The target is a CHAD domain-containing protein from the Terrabacteria group, possibly a single domain of it. The binder is a 112-residue nanobody.

Target sequence: MREREFENYLLEDENIVSKVKAVRSRVNKARMIERHFDTSLDYIVSDDKRMYESLLKIKTEMNDVNGNISNALRKYYHFANNKIFPTLGAYIDNLE

Starting nanobody: EVQLVESGGGLVQAGGSLRLSCVASGITIRNLIMAWYRQPPGNERDWVATIYYRTTLYADSVKGRFTVSRDNAKNTLYLQMNSLEPEDTATYYCWDYDNNIWGQGTLVTVSS

Predicted starting complex, target first:
């Protein structure tokens, strides 16, 4: 993970109210994903199929009912690719 | 009231097969993210498999042996378990991720 660049991206997000705590929390979620799957977020977000399957695994394998872990990966995708990854339903519909 | 009811558990010899069922009521499972978990005796619940439309995902320990599927007409989730090992002994739970609802579980015991 390009951690310092991702931290700067998060600090520029105008929706963060307590920037230090919020940035640390999202970076910690991003690290948790890398440890859980034993892979880099750069590898996950570089391929849209891997991104889709990783989001699905985060929801069910990591029990991410609040969406906080998934959101960290979605933010990293936007940071890395300068685009927003679609909802899971929208993604699967576009494959048909 | 939404309910998930698992069945099909039992005692089986190593190398055997079982098919678990999870019948859903109060919801339609067709468009839901559904999963199987298992809890070995004295351990935490472990993820087994996920299904979302045509996407299926498996834990490495069960790949090639277990198959998750669903029958939308019967509103039922299945787990086909082949080549069972003693390490597969657990209570198996079906989980509706979207509504965060768990079944009560069905016990699978694999003897050597």
């Amino acid at each position: 993970m390009r951690e310092r660049e991702f931290e700067n991206y998060l600090l520029e997000d105008e929706n963060i109210v307590s920037k230090v705590k919020a940035v640390r929390s999202r970076v910690n979620k991003a690290r948790m994903i890398e440890r859980h799957f034993d892979t880099s977020l750069d590898y996950i977000v570089s391929d849209d199929k891997r991104m889709y399957e990783s989001l699905l695994k985060i929801k069910t394998e990591m029990n991410d009912v609040n969406g906080n872990i998934s959101n960290a990966l979605r933010k990293y995708y936007h940071f890395a690719n300068n685009k927003i990854f679609p909802t899971l339903g929208a993604y699967i519909d576009n494959l048909e | 009231e939404v309910q998930l009811v698992e069945s099909g558990g039992g005692l089986v010899q190593a190398g055997g097969s079982l098919r678990l069922s999870c019948v859903a009521s109060g919801i339609t499972i067709r468009n839901l993210i559904m999963a199987w978990y298992r809890q070995p005796p004295g351990n935490e619940r472990d993820w087994v498999a996920t299904i979302y439309y045509r996407t299926t995902l498996y834990a490495d320990s069960v790949k090639g042996r277990f198959t998750v599927s669903r029958d939308n007409a019967k509103n039922t989730l299945y787990l086909q378990m082949n080549s069972l090992e003693p390490e597969d002994t657990a209570t198996y739970y079906c989980w509706d991720y979207d509504n965060n609802i768990w079944g009560q579980g069905t016990l699978v015991t694999v003897s050597s």

The target's site comprises helical residues Y52, E53, L56, K57, K59, T60, E61, L88, G89, I92 and D93, and loop residues N63, D64, V65 and L95. Numbering runs sequentially along each chain, not by an antibody scheme.

All structures and binding changes here come from computation, not from laboratory measurement. Mutations are always in the binder. Each variant is built on and compared with the reference, the best design so far, initially the starting nanobody.

## Variant 1

Problem: Comment on whether I33->L, Y52->H and Y97->R together are predicted to favour or disfavour binding.

Solution: They favour it, in the prediction. In CDR1, L33 keeps isoleucine's contact with target L56 and also reaches K59 and T60. In CDR2, H52 still lies against target Y52, L56 and L88, but hydrogen-bonds to that tyrosine instead of the G89 backbone. In CDR3, R97 retains the bond to the target's D64 backbone and adds one to the K59 backbone, despite approaching that lysine's positive charge. No single mutation can be credited, and all three enter the reference.

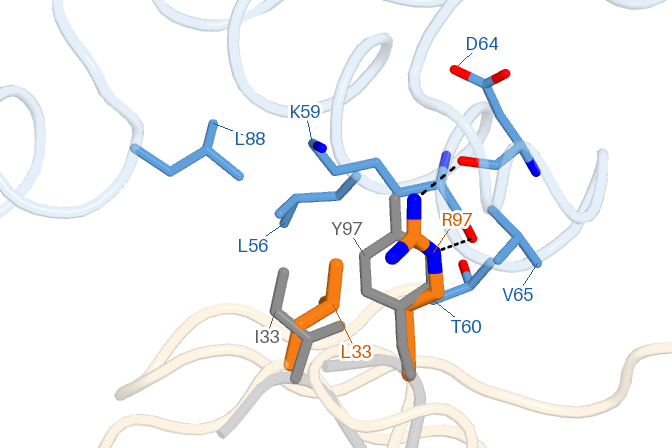
Y97->R and I33->L near target L56, K59, T60 and D64, with old side chains gray, new ones orange and target residues blue. In every panel, a dashed line is a polar contact in that particular model; the description keeps to bonds found in a majority of the models.

## Variant 2

Problem: What is the expected affinity change for N100->I?

Solution: A large decrease is expected. N100 in CDR3 only grazes target V65, and isoleucine finds no lasting partner. Binder Y37, W95 and R97 also lose contacts, with the target's E61 backbone, N63 and T60 respectively. The effect may be indirect, through the shape of CDR3. N100 stays.

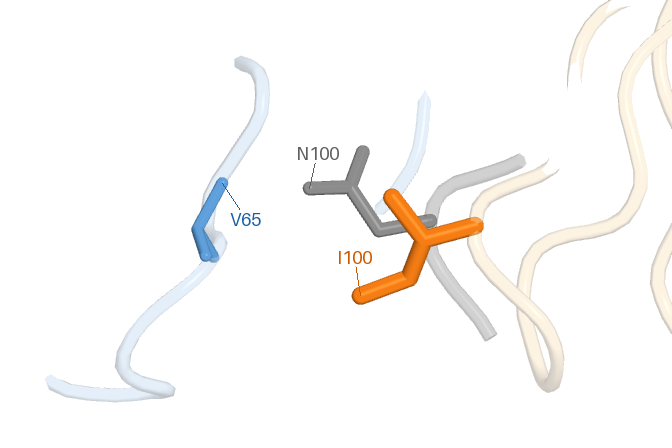
N100->I beside target V65.

## Variant 3

Problem: Does W95->L strengthen or weaken the modelled complex?

Solution: It strengthens the modelled complex. W95 in CDR3 rests against target T60 and N63, whereas leucine makes no consistent contact. Binder R97 now hydrogen-bonds to target N63 and escapes the charge of K59, though it leaves T60, and binder Y37 loses its bond to the E61 backbone. Removing the bulky ring plausibly lets the arginine settle better. L95 joins the reference.

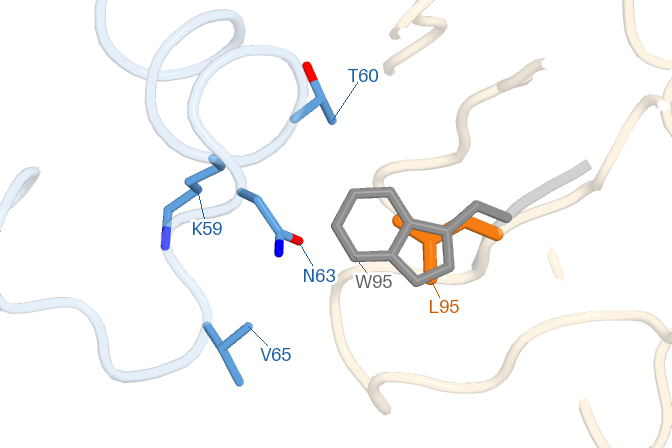
W95->L near target K59, T60, N63 and V65.

## Variant 4

Problem: Tell me whether L33->I, H52->Y and L57->F leave predicted binding better or worse than the reference.

Solution: Predicted binding is worse. I33 loses target T60. Binder Y52 trades the hydrogen bond to target Y52 for one to the G89 backbone and reaches I92, while F57 in CDR2 adds target K57 to E53 and L56. With contacts gained as well as lost, the cause is unclear. None is kept.

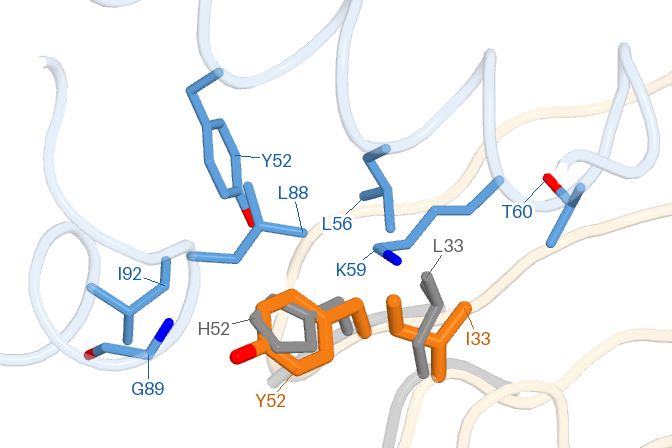
H52->Y and L33->I among target Y52, L56, T60, G89 and I92.

## Variant 5

Problem: Comment on whether L57->I is predicted to favour or disfavour binding.

Solution: It does neither, as modelled. Isoleucine keeps target L56 and exchanges E53 for K57. This stretch of helix seems to accept either of these equally sized aliphatic side chains. The reference keeps L57.

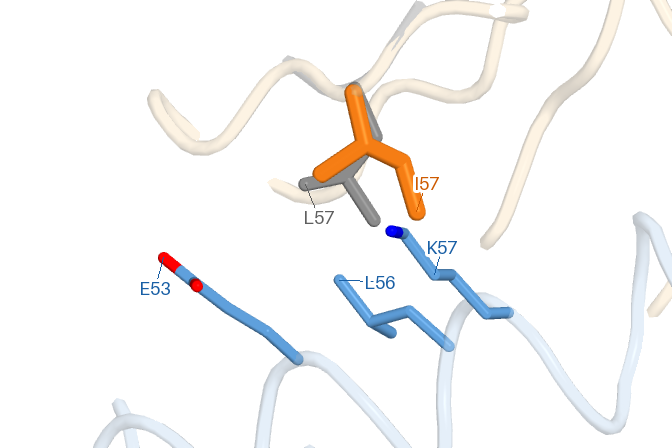
L57->I against target E53, L56 and K57.

## Variant 6

Problem: What is the expected affinity change for R97->Q?

Solution: A steep predicted decrease, with no reliable binding arrangement. R97 hydrogen-bonds to the target's K59 backbone and N63 while lying along K59 and V65. Glutamine also donates hydrogen bonds, but is shorter and neutral, and probably cannot span these partners. R97 remains.

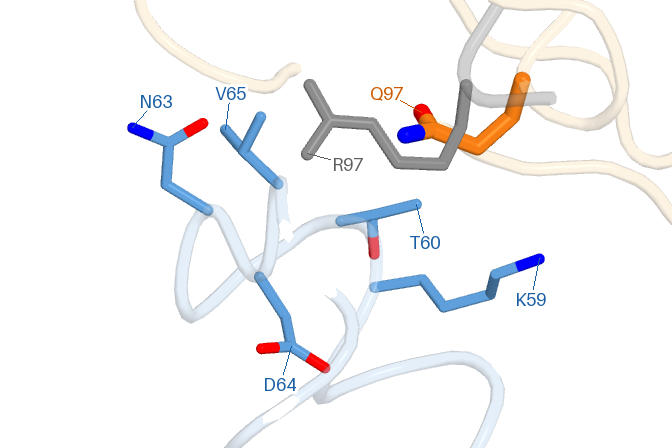
R97->Q near target K59, N63 and V65.

## Variant 7

Problem: Do T28->D, H52->F and R97->N strengthen or weaken the modelled complex?

Solution: They weaken it greatly in the prediction, leaving the nanobody's placement uncertain. T28 in CDR1 has no regular partner to lose. Phenylalanine cannot make histidine's hydrogen bond to target Y52, and asparagine lacks arginine's reach. Their shares of the loss cannot be separated, and all three are dropped.

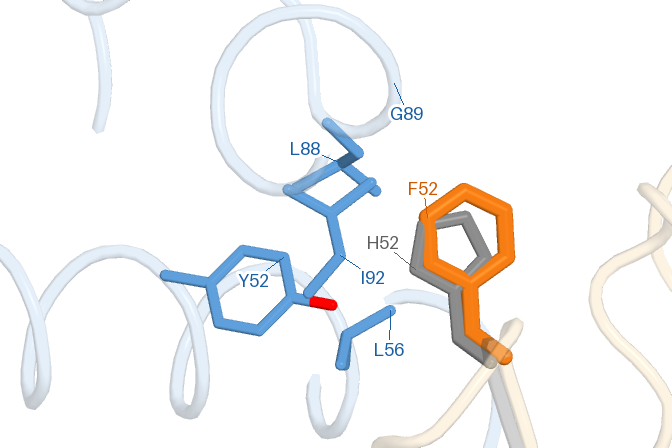
H52->F beside target Y52, L56 and L88.

## Variant 8

Problem: Tell me whether R97->L leaves predicted binding better or worse than the reference.

Solution: Predicted binding is far worse, and no convincing complex emerges. Leucine might suit the nonpolar target V65, but its side chain cannot hydrogen-bond to N63 or the K59 backbone. Hydrophobic contact alone appears insufficient here, so R97 stays.

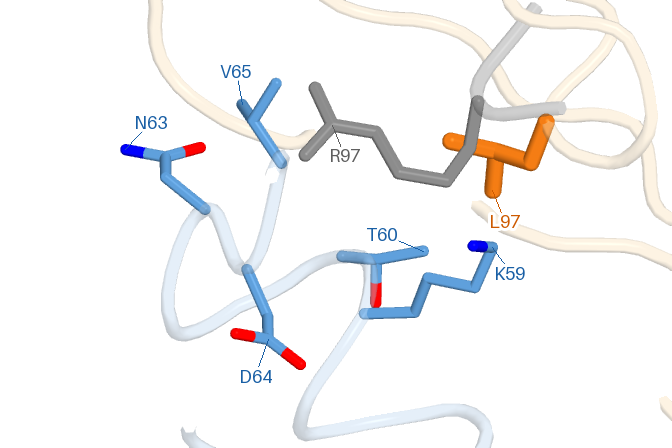
R97->L near target K59, N63 and V65.

## Variant 9

Problem: Comment on whether T50->E and T55->I are predicted to favour or disfavour binding.

Solution: They strongly disfavour predicted binding, and the docking becomes unreliable. In CDR2, T50 hydrogen-bonds to target T60, and T55 nestles against target Y52 and L56. Glutamate may crowd a charge in near target E61, while isoleucine replaces a hydroxyl with extra bulk. Either could be responsible, and both threonines remain.

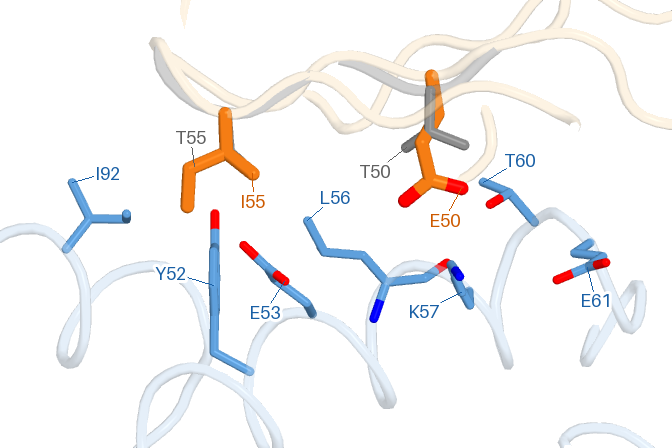
T55->I and T50->E, overlaid on the reference pose, with target Y52, L56, T60 and E61.

## Variant 10

Problem: What is the expected affinity change for N31->D with Y53->K?

Solution: An increase is expected. Position 31 in CDR1 has no stable target contact before or after. K53 in CDR2 preserves tyrosine's contact with target I92 and adds a salt bridge to D93, pairing a greasy stem with a positive tip. Binder R54 gains contact with target I92 and a hydrogen bond to its backbone, and binder T55 bonds to target Y52. Lysine is the likelier contributor, but is not tested alone. Both mutations enter the reference.

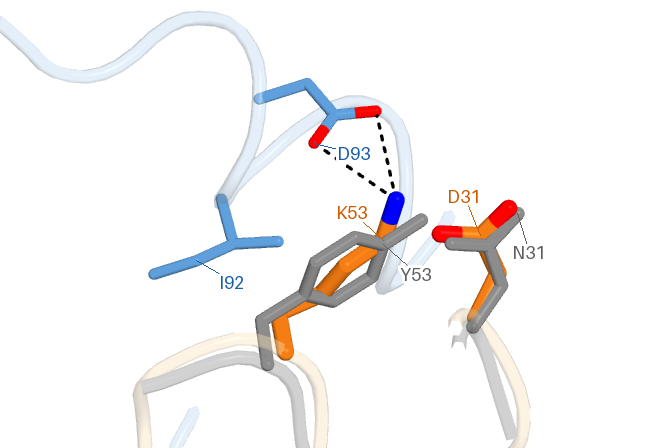
Y53->K and N31->D with target I92 and D93.

## Variant 11

Problem: Do T55->Q and R97->Y strengthen or weaken the modelled complex?

Solution: They weaken it severely in the model, which cannot place the nanobody with confidence. Glutamine lengthens the side chain that hydrogen-bonds to target Y52, and tyrosine displaces the arginine bridging target K59 and N63. Y97 does sit in the starting interface, so the problem may be its changed surroundings or Q55. Neither is kept.

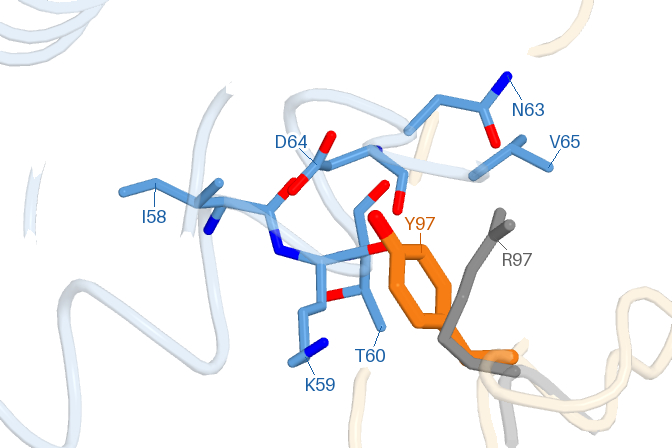
R97->Y, overlaid on the reference pose, near target K59, N63 and V65.

## Variant 12

Problem: Tell me whether R54->L and R97->H leave predicted binding better or worse than the reference.

Solution: Much worse is the prediction, with no dependable docking. Leucine in CDR2 lacks the donors with which R54 can bond to the target's I92 backbone. Histidine, shorter and mostly neutral, may fail to link target K59 and N63. The effects are entangled, and both arginines stay.

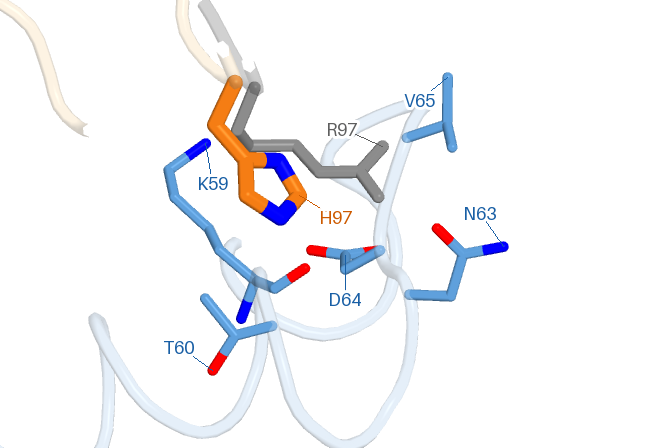
R97->H near target K59, N63 and V65.

## Variant 13

Problem: Comment on whether H52->W is predicted to favour or disfavour binding.

Solution: It heavily disfavours predicted binding. Tryptophan keeps only target L56, losing L88 and the hydrogen-bonding partner Y52. Binder L33 leaves target L56, and binder A35 and Y37 leave T60, although W47 gains target K57 and R97 gains T60. The double ring seems too large and shifts the nanobody. H52 remains.

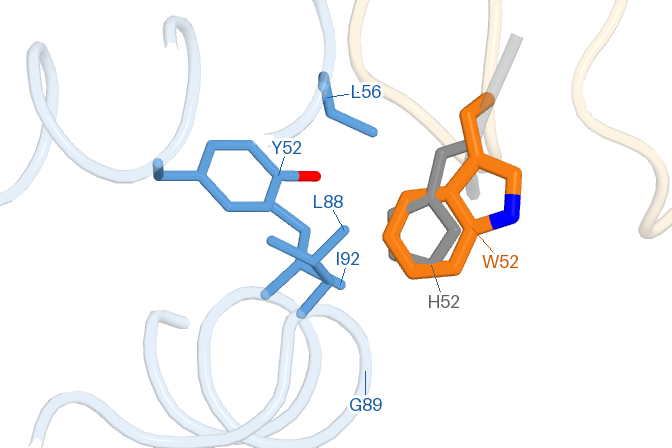
H52->W among target Y52, L56 and L88.

## Variant 14

Problem: What is the expected affinity change for H52->N with T55->M?

Solution: A large expected decrease, with no well-defined complex. Both original residues hydrogen-bond to target Y52 and touch L56. Asparagine is polar but has no ring, and methionine is longer than threonine and has no hydroxyl. Either change could disrupt this cluster, and neither is adopted.

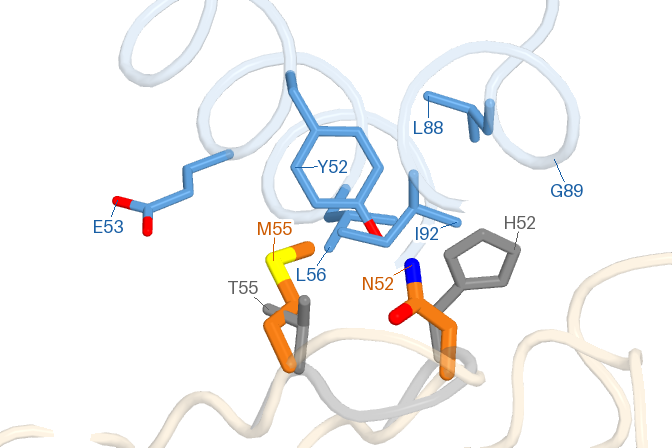
H52->N and T55->M, overlaid on the reference pose, around target Y52, L56 and L88.

## Variant 15

Problem: Does L57->W strengthen or weaken the modelled complex?

Solution: It weakens the modelled complex sharply, leaving no trustworthy arrangement. L57 lies against target E53, L56 and K57. Since isoleucine is tolerated, the likely difficulty is fitting tryptophan's bulk against the helix. L57 stays.

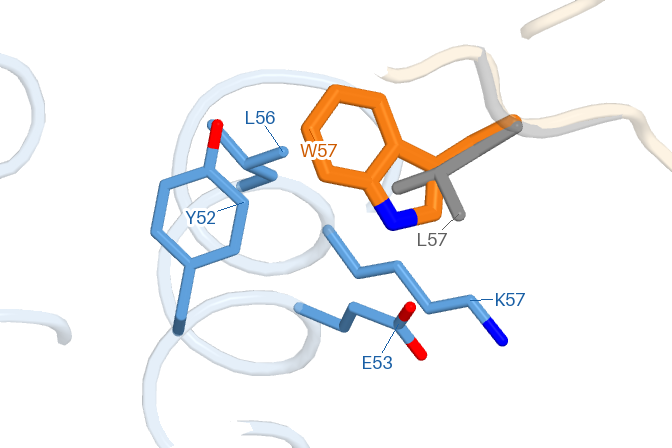
L57->W, overlaid on the reference pose, against target E53, L56 and K57.

## Variant 16

Problem: Tell me whether L33->Y and R54->E leave predicted binding better or worse than the reference.

Solution: Predicted binding is far worse, and the orientation is unresolved. Tyrosine may overfill leucine's space against target L56, K59 and T60. Glutamate reverses the charge of the residue bonded to the target's I92 backbone, near acidic D93. Neither explanation is isolated, and the reference is unchanged.

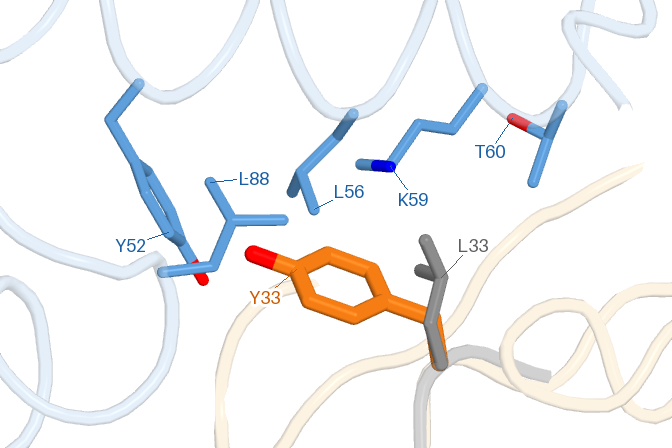
L33->Y, overlaid on the reference pose, near target L56, K59 and T60.

## Variant 17

Problem: Comment on whether H52->Y is predicted to favour or disfavour binding.

Solution: Neither; predicted binding is about equal. Tyrosine keeps the contacts with target Y52, L56 and L88, and hydrogen-bonds to the G89 backbone instead of target Y52. Binder K53 lies closer against target D93, while binder Y37 loses packing with T60. One polar ring apparently substitutes for another, which suggests that other mutations drive the loss in variant 4. The reference keeps H52.

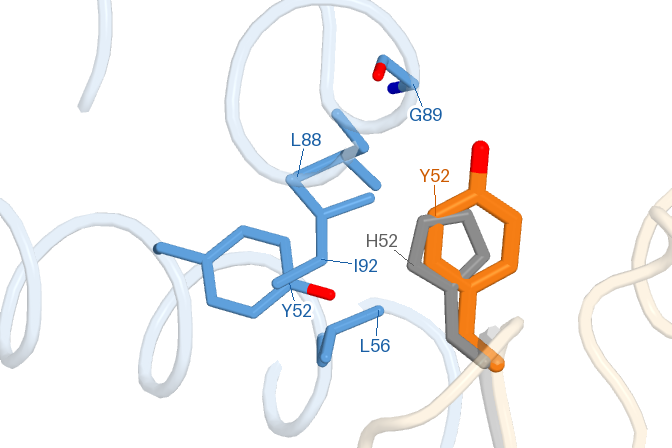
H52->Y among target Y52, L56, L88 and G89.

## Variant 18

Problem: What is the expected affinity change for H52->M?

Solution: A major predicted decrease, without a credible binding mode. Methionine is hydrophobic enough for target L56 and L88, but offers neither a flat ring nor a good hydrogen bond to target Y52 or G89. One or both features probably matter, so H52 stays.

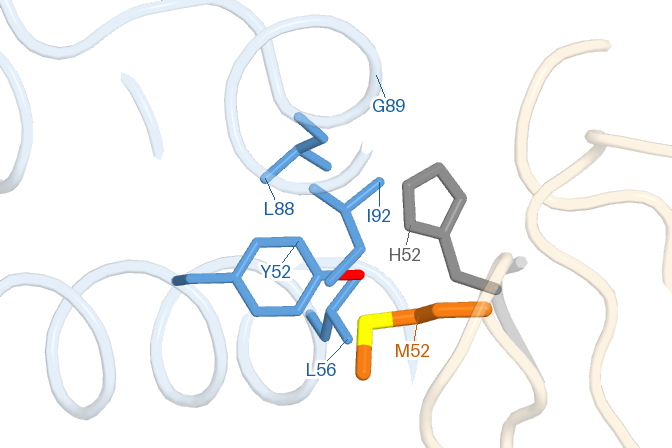
H52->M, overlaid on the reference pose, among target Y52, L56 and L88.

## Variant 19

Problem: Do H52->F and R97->N strengthen or weaken the modelled complex?

Solution: They weaken it greatly, as computed. F52 fits against target Y52, L56, L88 and G89 but makes no hydrogen bond. N97 touches only target T60, giving up K59, N63 and V65. Binder Y37 and W47 lose packing with T60, though K53 sits closer against target D93. The other substitutions for R97 cast suspicion on asparagine, but phenylalanine is never tested alone. Neither is kept.

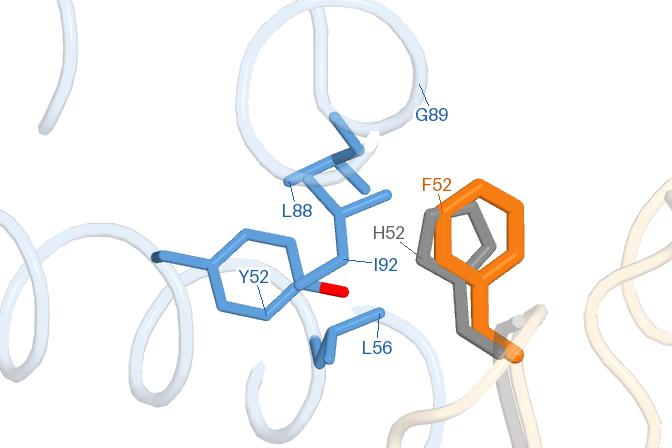
H52->F among target Y52, L56, L88 and G89.

## What the predictions favour

The best design is variant 10, carrying N31->D, I33->L, Y52->H, Y53->K, W95->L and Y97->R. It is predicted to bind far better than the starting nanobody, with a confidently modelled interface.

Final nanobody: EVQLVESGGGLVQAGGSLRLSCVASGITIRDLLMAWYRQPPGNERDWVATIHKRTTLYADSVKGRFTVSRDNAKNTLYLQMNSLEPEDTATYYCLDRDNNIWGQGTLVTVSS

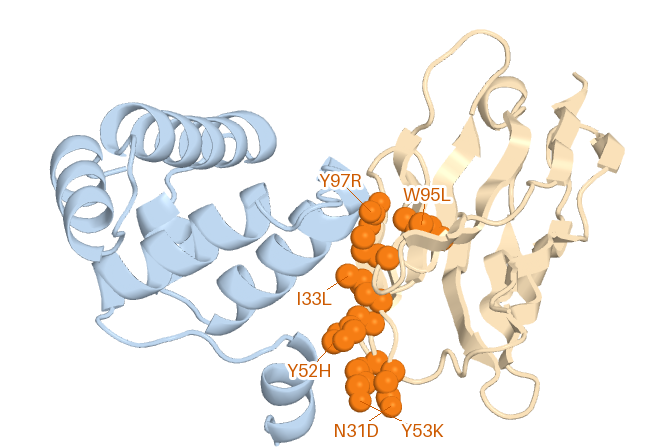
The whole final complex, with the target pale blue, the binder pale orange and side chains that differ from the start as orange spheres.

The predictions favour close, moderately sized side chains around target L56 and T60. Binder L33, A35, T50 and framework Y37 and W47 surround T60, with T50 and Y37 supplying hydrogen bonds. Binder position 57 takes leucine or isoleucine. Position 52 suits a single ring that can hydrogen-bond, histidine or tyrosine, with T55 also bonding to target Y52.

On either side, the models favour long, positive side chains. Binder K53 and R54 engage target I92 and D93, while R97 links the target's K59 backbone to N63, apparently helped by leucine in place of tryptophan at 95.

The predictions argue against tryptophan at binder positions 52 and 57, methionine at 52, glutamine or leucine at 97, and isoleucine at 100. Replacing T50, R54 or T55, or enlarging L33, also looks risky, although that evidence comes only from combined mutations.